The starting design was a nanobody of 119 residues, modelled against a protein with a cytosolic fatty-acid binding domain from Aculeata (ants, bees and stinging wasps). Its CDR3 reached among the target's helices, strands and loops, with CDR1, CDR2 and a little of the framework touching alongside. Every structure and binding outcome here was computed, and nothing was measured.

Target sequence: MVQIVGKYQFVSSENFEDYIKNLGKGELINTFLQTTPIVEIQQNGDQWVVVVTISQDKTITTTFKLGEVYDEQLPTPGLILKNVTTKESNGFRIESTLPTGILAIRNYEFTDTEMIVHLSSNESDIQAKRIYKRL

Starting nanobody: QVQLVESGGGLVQAGGSLRLSCAASGSIFGVFVMGWYRQAPGKQRELVATIDNRGDTDYADSVKGRFTISRDNAKNTVYLQMNSLKPEDTAVYYCRHRLFWNDVPISYWGQGTQVTVSS

Predicted complex (target, then binder):
């Protein structure tokens, strides 16, 4: 059984540029290619806690129980994603409804050394990966 | 919710200038791109200019040299200075804010502000 609890540093991606451009529909956004977040995953009983660090002073904490709808606070106050997370054999799947009505999927796959986030959306035929190293 | 509020549109004679503002409610952190689009009657909405959180800009060919995008990070406000306006610039101008958070793409549009350039 792979340990999900841990701290992960963004390292690399696959197809991410094409994925972003497809979702942007005519915008070229090189800036999004340079994000390097740190993700910490904790578990307390049936409750999961995810702490995302987007800069030295900025963190967002999200708490959830599997199968239950929950809110994910974005870095902009008042901006909230509606999520449901389900468990899979090697990780978990987060289905998110964006304020624009778009459905985005983050499928987390864990190994002994990595967290791989598979990205897809109902707005795109392109899928991408973002790869994090276990710290 | 994030709201984008455009202002500064209006009626202007050809050759004149206008400055559009787009204010985002609340603080915006991380990596983002803000931009201006326009939609003339009977046409599709088209990109005019973008600026990212580092200050890098891009412009549509039709406005290069005449329009300048800029921003004030402290106010979460983006400006479009429009000089040497032509009747062809007549359109509703929309602000768009994009960000990418925790691997989720997020995009917002403003309600638009009318720019009318008379000959």
């Amino acid at each position: 059984m792979v340990q999900i609890v841990g701290k992960y540093q963004f390292v690399s991606s696959e197809n991410f540029e094409d994925y972003i451009k497809n979702l942007g529909k005519g915008e070229l956004i090189n800036t999004f290619l340079q994000t390097t977040p740190i993700v910490e995953i904790q578990q307390n009983g049936d409750q999961w806690v995810v702490v995302v660090t987007i800069s030295q002073d900025k963190t967002i904490t999200t708490t959830f129980k599997l199968g239950e709808v929950y809110d994910e606070q974005l870095p902009t106050p008042g901006l909230i994603l509606k999520n449901v997370t389900t468990k899979e054999s090697n990780g978990f799947r987060i289905e998110s409804t964006l304020p624009t009505g778009i459905l985005a999927i983050r499928n987390y796959e864990f190994t002994d050394t990595e967290m791989i986030v598979h990205l897809s959306s109902n707005e795109s035929d392109i899928q991408a990966k973002r790869i994090y190293k276990r710290l | 919710q994030v709201q984008l509020v455009e202002s500064g549109g209006g009626l202007v004679q050809a050759g004149g200038s206008l400055r559009l503002s787009c204010a985002a409610s609340g603080s915006i952190f991380g990596v983002f791109v803000m931009g201006w689009y326009r939609q003339a009657p009977g046409k599709q909405r088209e990109l005019v200019a973008t600026i990212d959180n580092r200050g890098d800009t891009d412009y549509a060919d039709s406005v290069k040299g005449r329009f300048t995008i800029s921003r004030d990070n402290a106010k979460n406000t983006v400006y479009l200075q429009m000089n040497s306006l032509k009747p062809e610039d007549t359109a509703v101008y929309y602000c768009r804010h994009r960000l990418f958070w925790n691997d989720v793409p997020i995009s917002y549009w403003g309600q638009g502000t009318q720019v009318t350039v008379s000959s």

Numbering is sequential along each chain, with no antibody scheme, and all changes were in the binder. In its CDR3, F100 and W101 lay against hydrophobic target residues, N102 and D103 made polar contacts with the strands, and R96 and R98 paired with the target's E27.

The first step, R96→G, removed one of those salt bridges to target E27. Predicted affinity fell. The variant had no reliable pose, so the cause is uncertain, but glycine offers neither the charge nor the reach of arginine.

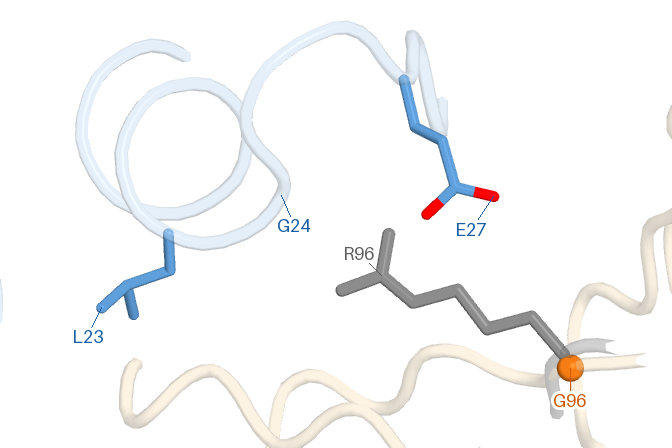
R96→G laid onto the earlier pose near target L23, G24 and E27, with the old side chain gray, the new one orange and target residues blue. Throughout, dashed lines are the polar contacts of just the one model drawn; the text goes by what most predictions agree on, which may be fewer bonds.

V104→W enlarged a CDR3 residue that rested on target L81, L98 and R106. It was predicted to bind worse, and the model could not place it with confidence. The indole ring was probably too bulky for the space.

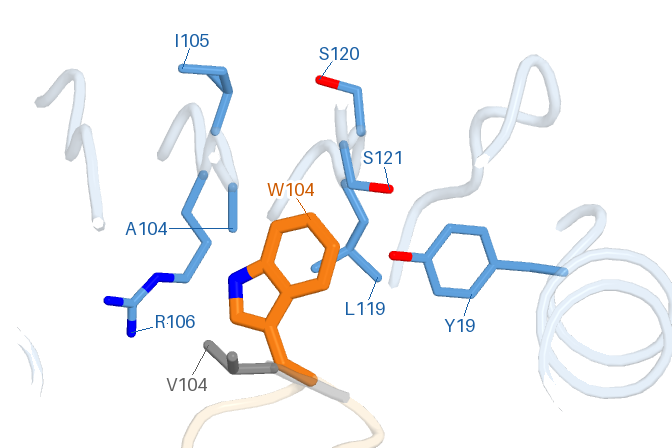
V104→W with target Y19, A104, R106 and L119.

Next came R96→H + L99→K, replacing the arginine paired with target E27 and a leucine that grazed target F32. This was expected to be a weaker binder. No dependable pose emerged. Histidine is shorter and mostly uncharged, so a lost salt bridge is plausible, though the lysine could also have contributed.

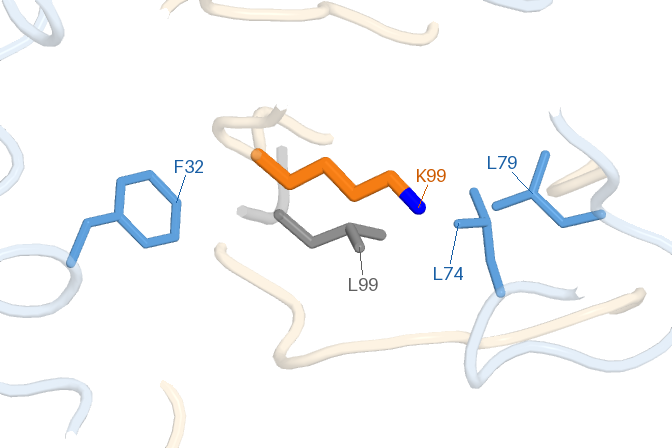
L99→K laid onto the earlier pose beside target F32, L74 and L79.

P105→L changed a CDR3 proline lying against target L23. The modelled interface improved, making this the best design so far. The leucine packed on target Y19 in a shifted pose, where binder F100 reached target L119 and binder R96 paired with target E123. A larger hydrophobic side chain and a freer backbone may both have helped the loop settle.

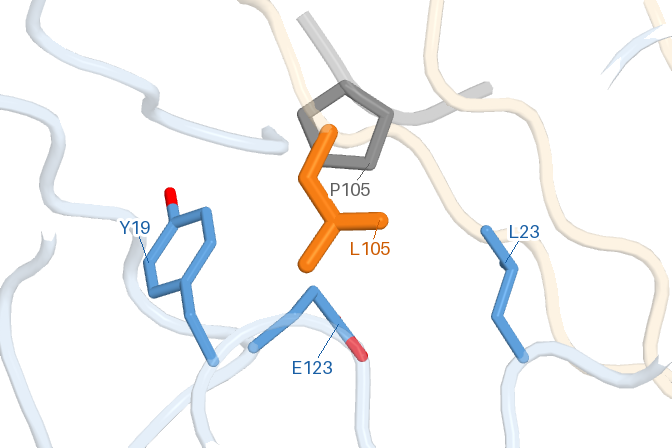
P105→L with target Y19, L23 and E123.

D103→V replaced an aspartate that formed a salt bridge with target R130, hydrogen-bonded to Y132 and packed on R106 and L119. Predicted affinity dropped sharply, and no trustworthy pose remained. Valine can make neither polar interaction, which likely left those target groups without a partner.

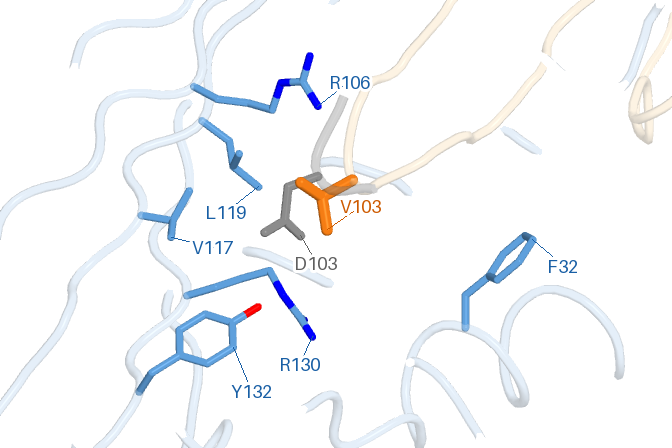
D103→V with target R106, R130 and Y132.

V31→P + R98→I altered both CDR1 and CDR3. The valine had touched target L28, while the arginine by then lay on target L23 and hydrogen-bonded to the backbone of K21 and N22. The pair was predicted to bind better and was carried forward. The pose moved again, with the proline on target T31, F32 and T35 and the isoleucine also on F32. Nonpolar cover for that aromatic ring may explain the gain, but neither change was tested alone.

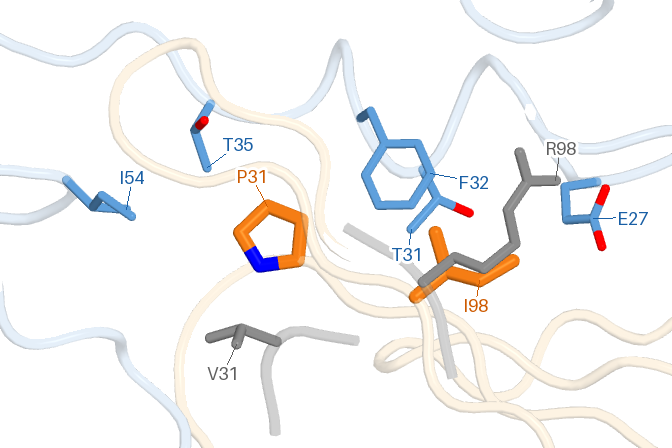
V31→P + R98→I with target T31, F32 and T35, the old binder laid onto the new pose.

In D52→M + L99→T, the CDR2 aspartate had hydrogen-bonded to target T31, and the leucine had brushed target F32, T76 and L79. Predicted affinity was about the same, so neither was kept. In a shifted pose, methionine packed on target L28, I29 and F32, and threonine skimmed L33. The added packing may have offset the lost hydrogen bond.

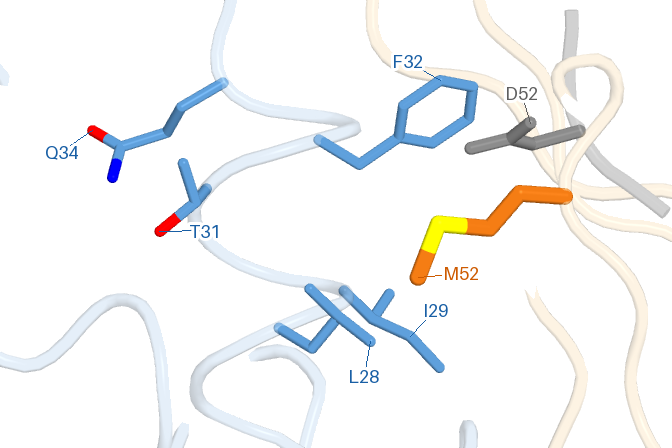
D52→M with target L28, I29, T31 and F32.

N102→E changed a residue that touched target V52 and hydrogen-bonded to E72 and, through backbone, to R106. The modelled interface deteriorated badly, leaving the pose uncertain. A longer, negative side chain beside the target's E72 probably turned a hydrogen bond into repulsion.

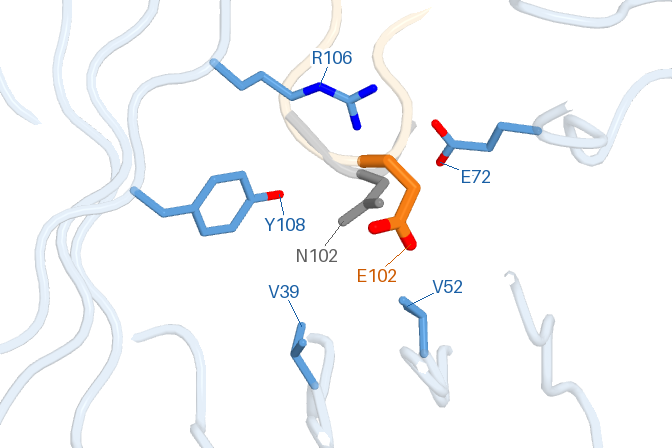
N102→E with target V52, E72 and R106.

V104→N put a polar group where valine packed on target L81 and R106. Predicted binding hardly moved, and valine stayed. The asparagine kept the R106 contact and hydrogen-bonded to target S96. Taken with the tryptophan result, this suggests that size mattered more here than polarity.

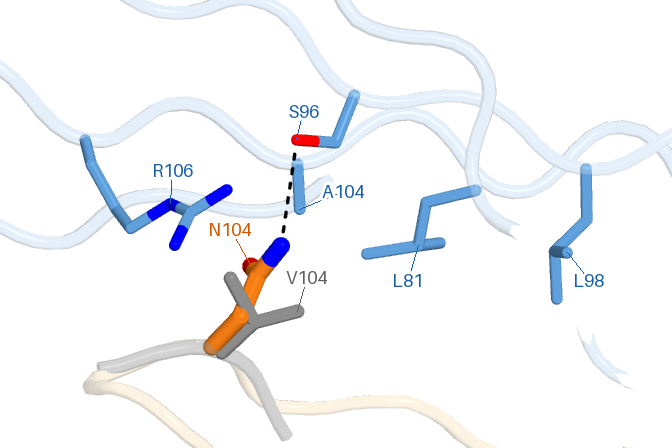
V104→N with target L81, S96 and R106.

I28→L swapped isomers at a CDR1 position resting on target T76. It was expected to make little difference and was not adopted. Leucine only grazed T76, so that contact seems to have contributed little.

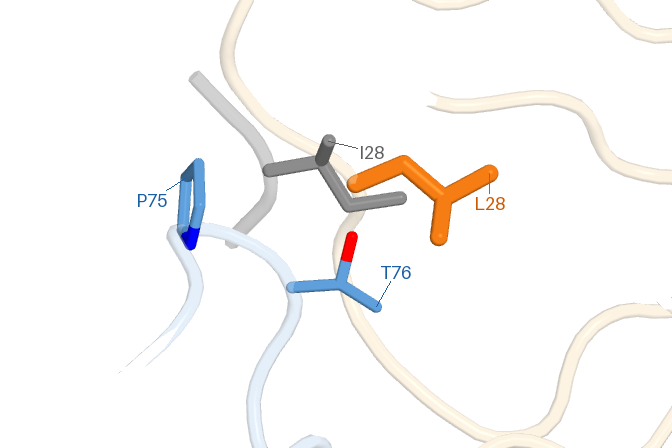
I28→L with target P75 and T76.

V33→N + D103→S replaced a CDR1 valine on target T31 and F32, along with the aspartate bonded to target R130 and Y132. The combination was expected to hurt. Asparagine sat on target L28, while serine kept a hydrogen bond to R130 but lost the salt bridge and the bond to Y132. Either the weaker polar pairing or the lost packing on F32 could be responsible.

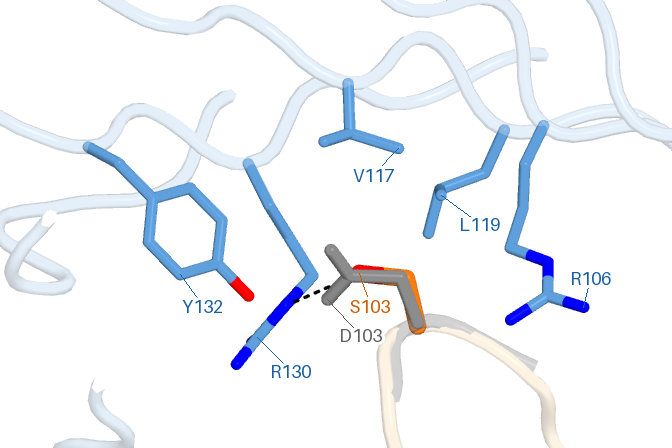
D103→S with target R106, R130 and Y132.

I98→P + L105→M changed the isoleucine on target F32 and the leucine now on target I20 and L23. The result was predicted to bind far worse, with no convincing pose. Proline may have distorted the base of CDR3, although the methionine's share cannot be separated.

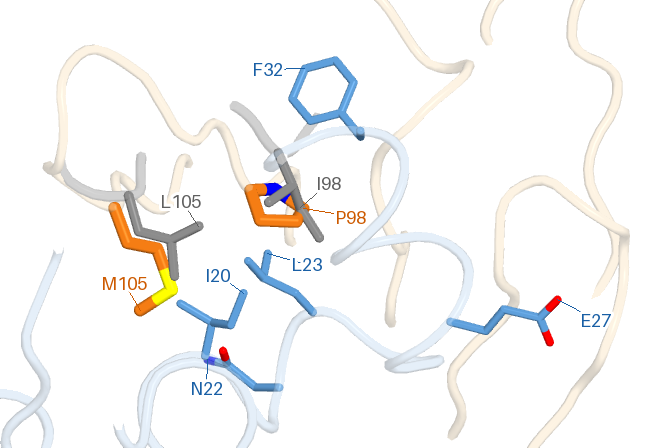
I98→P + L105→M with target I20, L23 and F32.

R54→L + D103→G removed a CDR2 arginine lying on target Q34 and the carboxylate facing target R130 and Y132. Predicted affinity went down. Leucine found no stable contact, and glycine only approached target R106, L119 and R130. The missing carboxylate is the likelier cause, given the other results at that position.

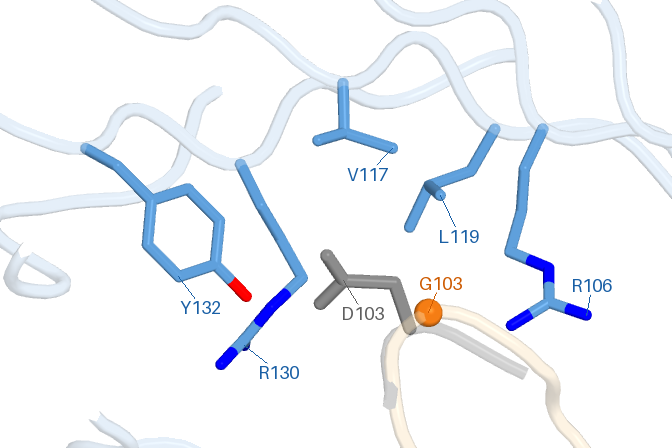
D103→G with target R106, L119, R130 and Y132.

G26→V + D56→N + L99→F + S107→N changed residues that were only lightly engaged. G26 grazed target P77, D56 had no lasting contact, L99 brushed target F32, T76 and L79, and S107 skimmed target T100. The set was expected to help, and it became the best design so far. Binder N56 packed on target E27, and binder N107 hydrogen-bonded to target E123, while the valine and phenylalanine made only glancing contacts. Removing a negative charge near E27 and adding a hydrogen bond are both plausible reasons, though neither was isolated.

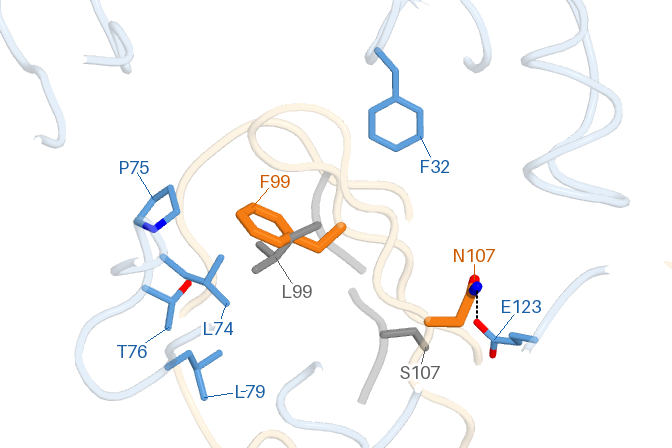
L99→F and S107→N with target L74, T76, L79 and E123.

R54→H replaced the CDR2 arginine, which at that point hydrogen-bonded to target Q34. Predicted affinity was essentially unchanged, and arginine was retained. Histidine made no consistent contact, so the bond to Q34 appeared dispensable.

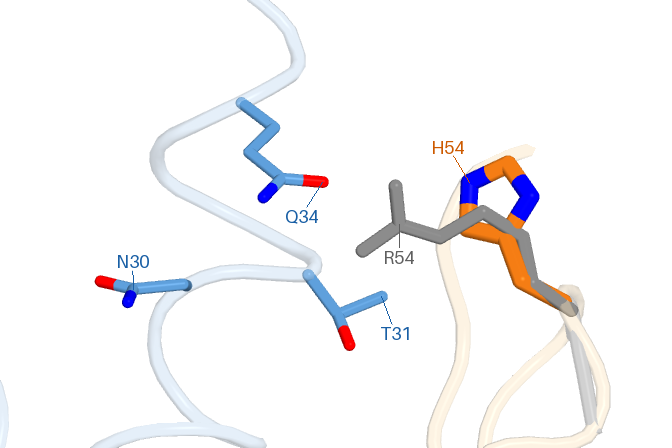
R54→H with target N30, T31 and Q34.

F99→L restored the original residue in place of a phenylalanine that just reached target L74. Predicted affinity rose, and the change was kept. Leucine itself only brushed target T76 and L79, but binder F100 gained contact with target T35, and binder W101 with T36. The smaller residue may have let its neighbours seat better. It also suggests that the earlier group had gained through its other changes.

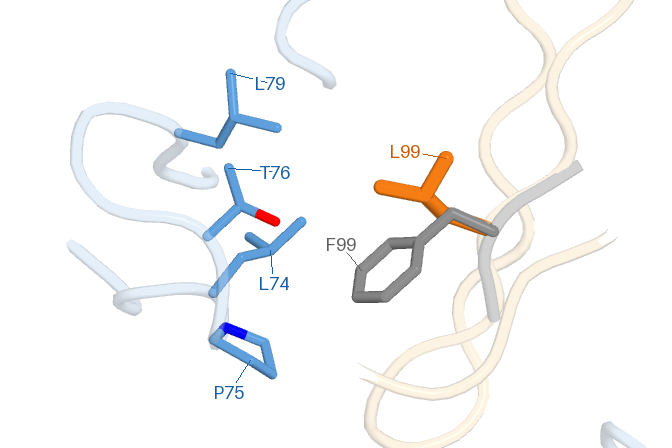
F99→L with target L74, T76 and L79.

D103→V was then tried in this background, where the aspartate still bonded to target R130 and Y132 and packed on R106, V117 and L119. It was expected to be a much weaker binder. Valine kept contact with R106 and L119 but made neither polar bond, and binder F100 lost target L119. Packing alone apparently could not stand in for the carboxylate.

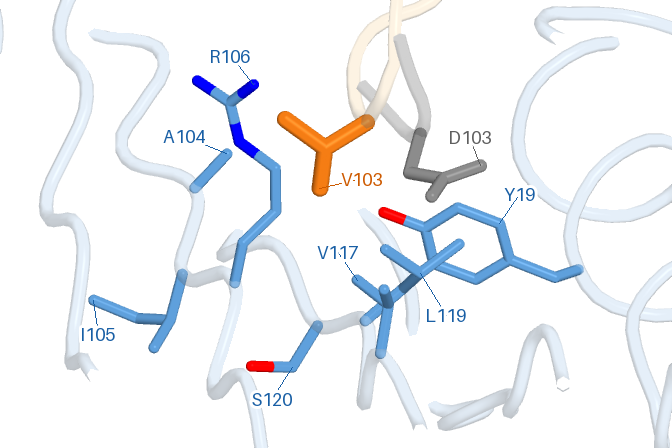
D103→V with target R106, V117 and L119.

The best design overall carried G26→V + V31→P + D56→N + R98→I + P105→L + S107→N. It had a confidently modelled interface and was predicted to bind far better than the start.

Its sequence: QVQLVESGGGLVQAGGSLRLSCAASVSIFGPFVMGWYRQAPGKQRELVATIDNRGNTDYADSVKGRFTISRDNAKNTVYLQMNSLKPEDTAVYYCRHILFWNDVLINYWGQGTQVTVSS

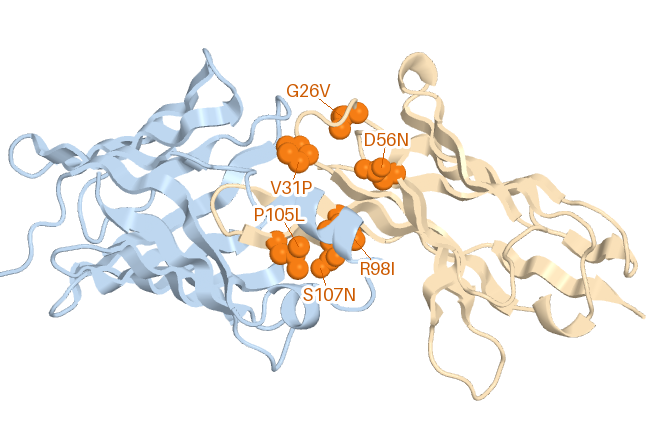
The whole final complex, with the target pale blue, the binder pale orange and side chains that differ from the start as orange spheres.

For this target, the predictions favor a CDR3 that combines specific polar contacts with hydrophobic packing. The clearest preferences were aspartate at binder position 103, facing target R130 and Y132, and a neutral asparagine at 102, beside target E72. Binder F100 packed on target F16 and F32, and binder W101 on target I54, I60 and L74, though neither aromatic was varied.

Around that core, the models favor leucine at binder 105 against target Y19 and I20, a compact residue at 104, and leucine over phenylalanine at 99. Arginine at 96 is worth keeping, although it ended up bonding to the backbone of target I20 and K21. Nonpolar residues at binder 31 and 98 around target F32, and asparagines at binder 56 and 107, were favored only within groups of changes. Binder positions 28 and 54 tolerated the swaps tried alone. The predictions argue against removing the carboxylate at 103, adding one at 102, putting a large ring at 104 or, less certainly, placing proline at 98.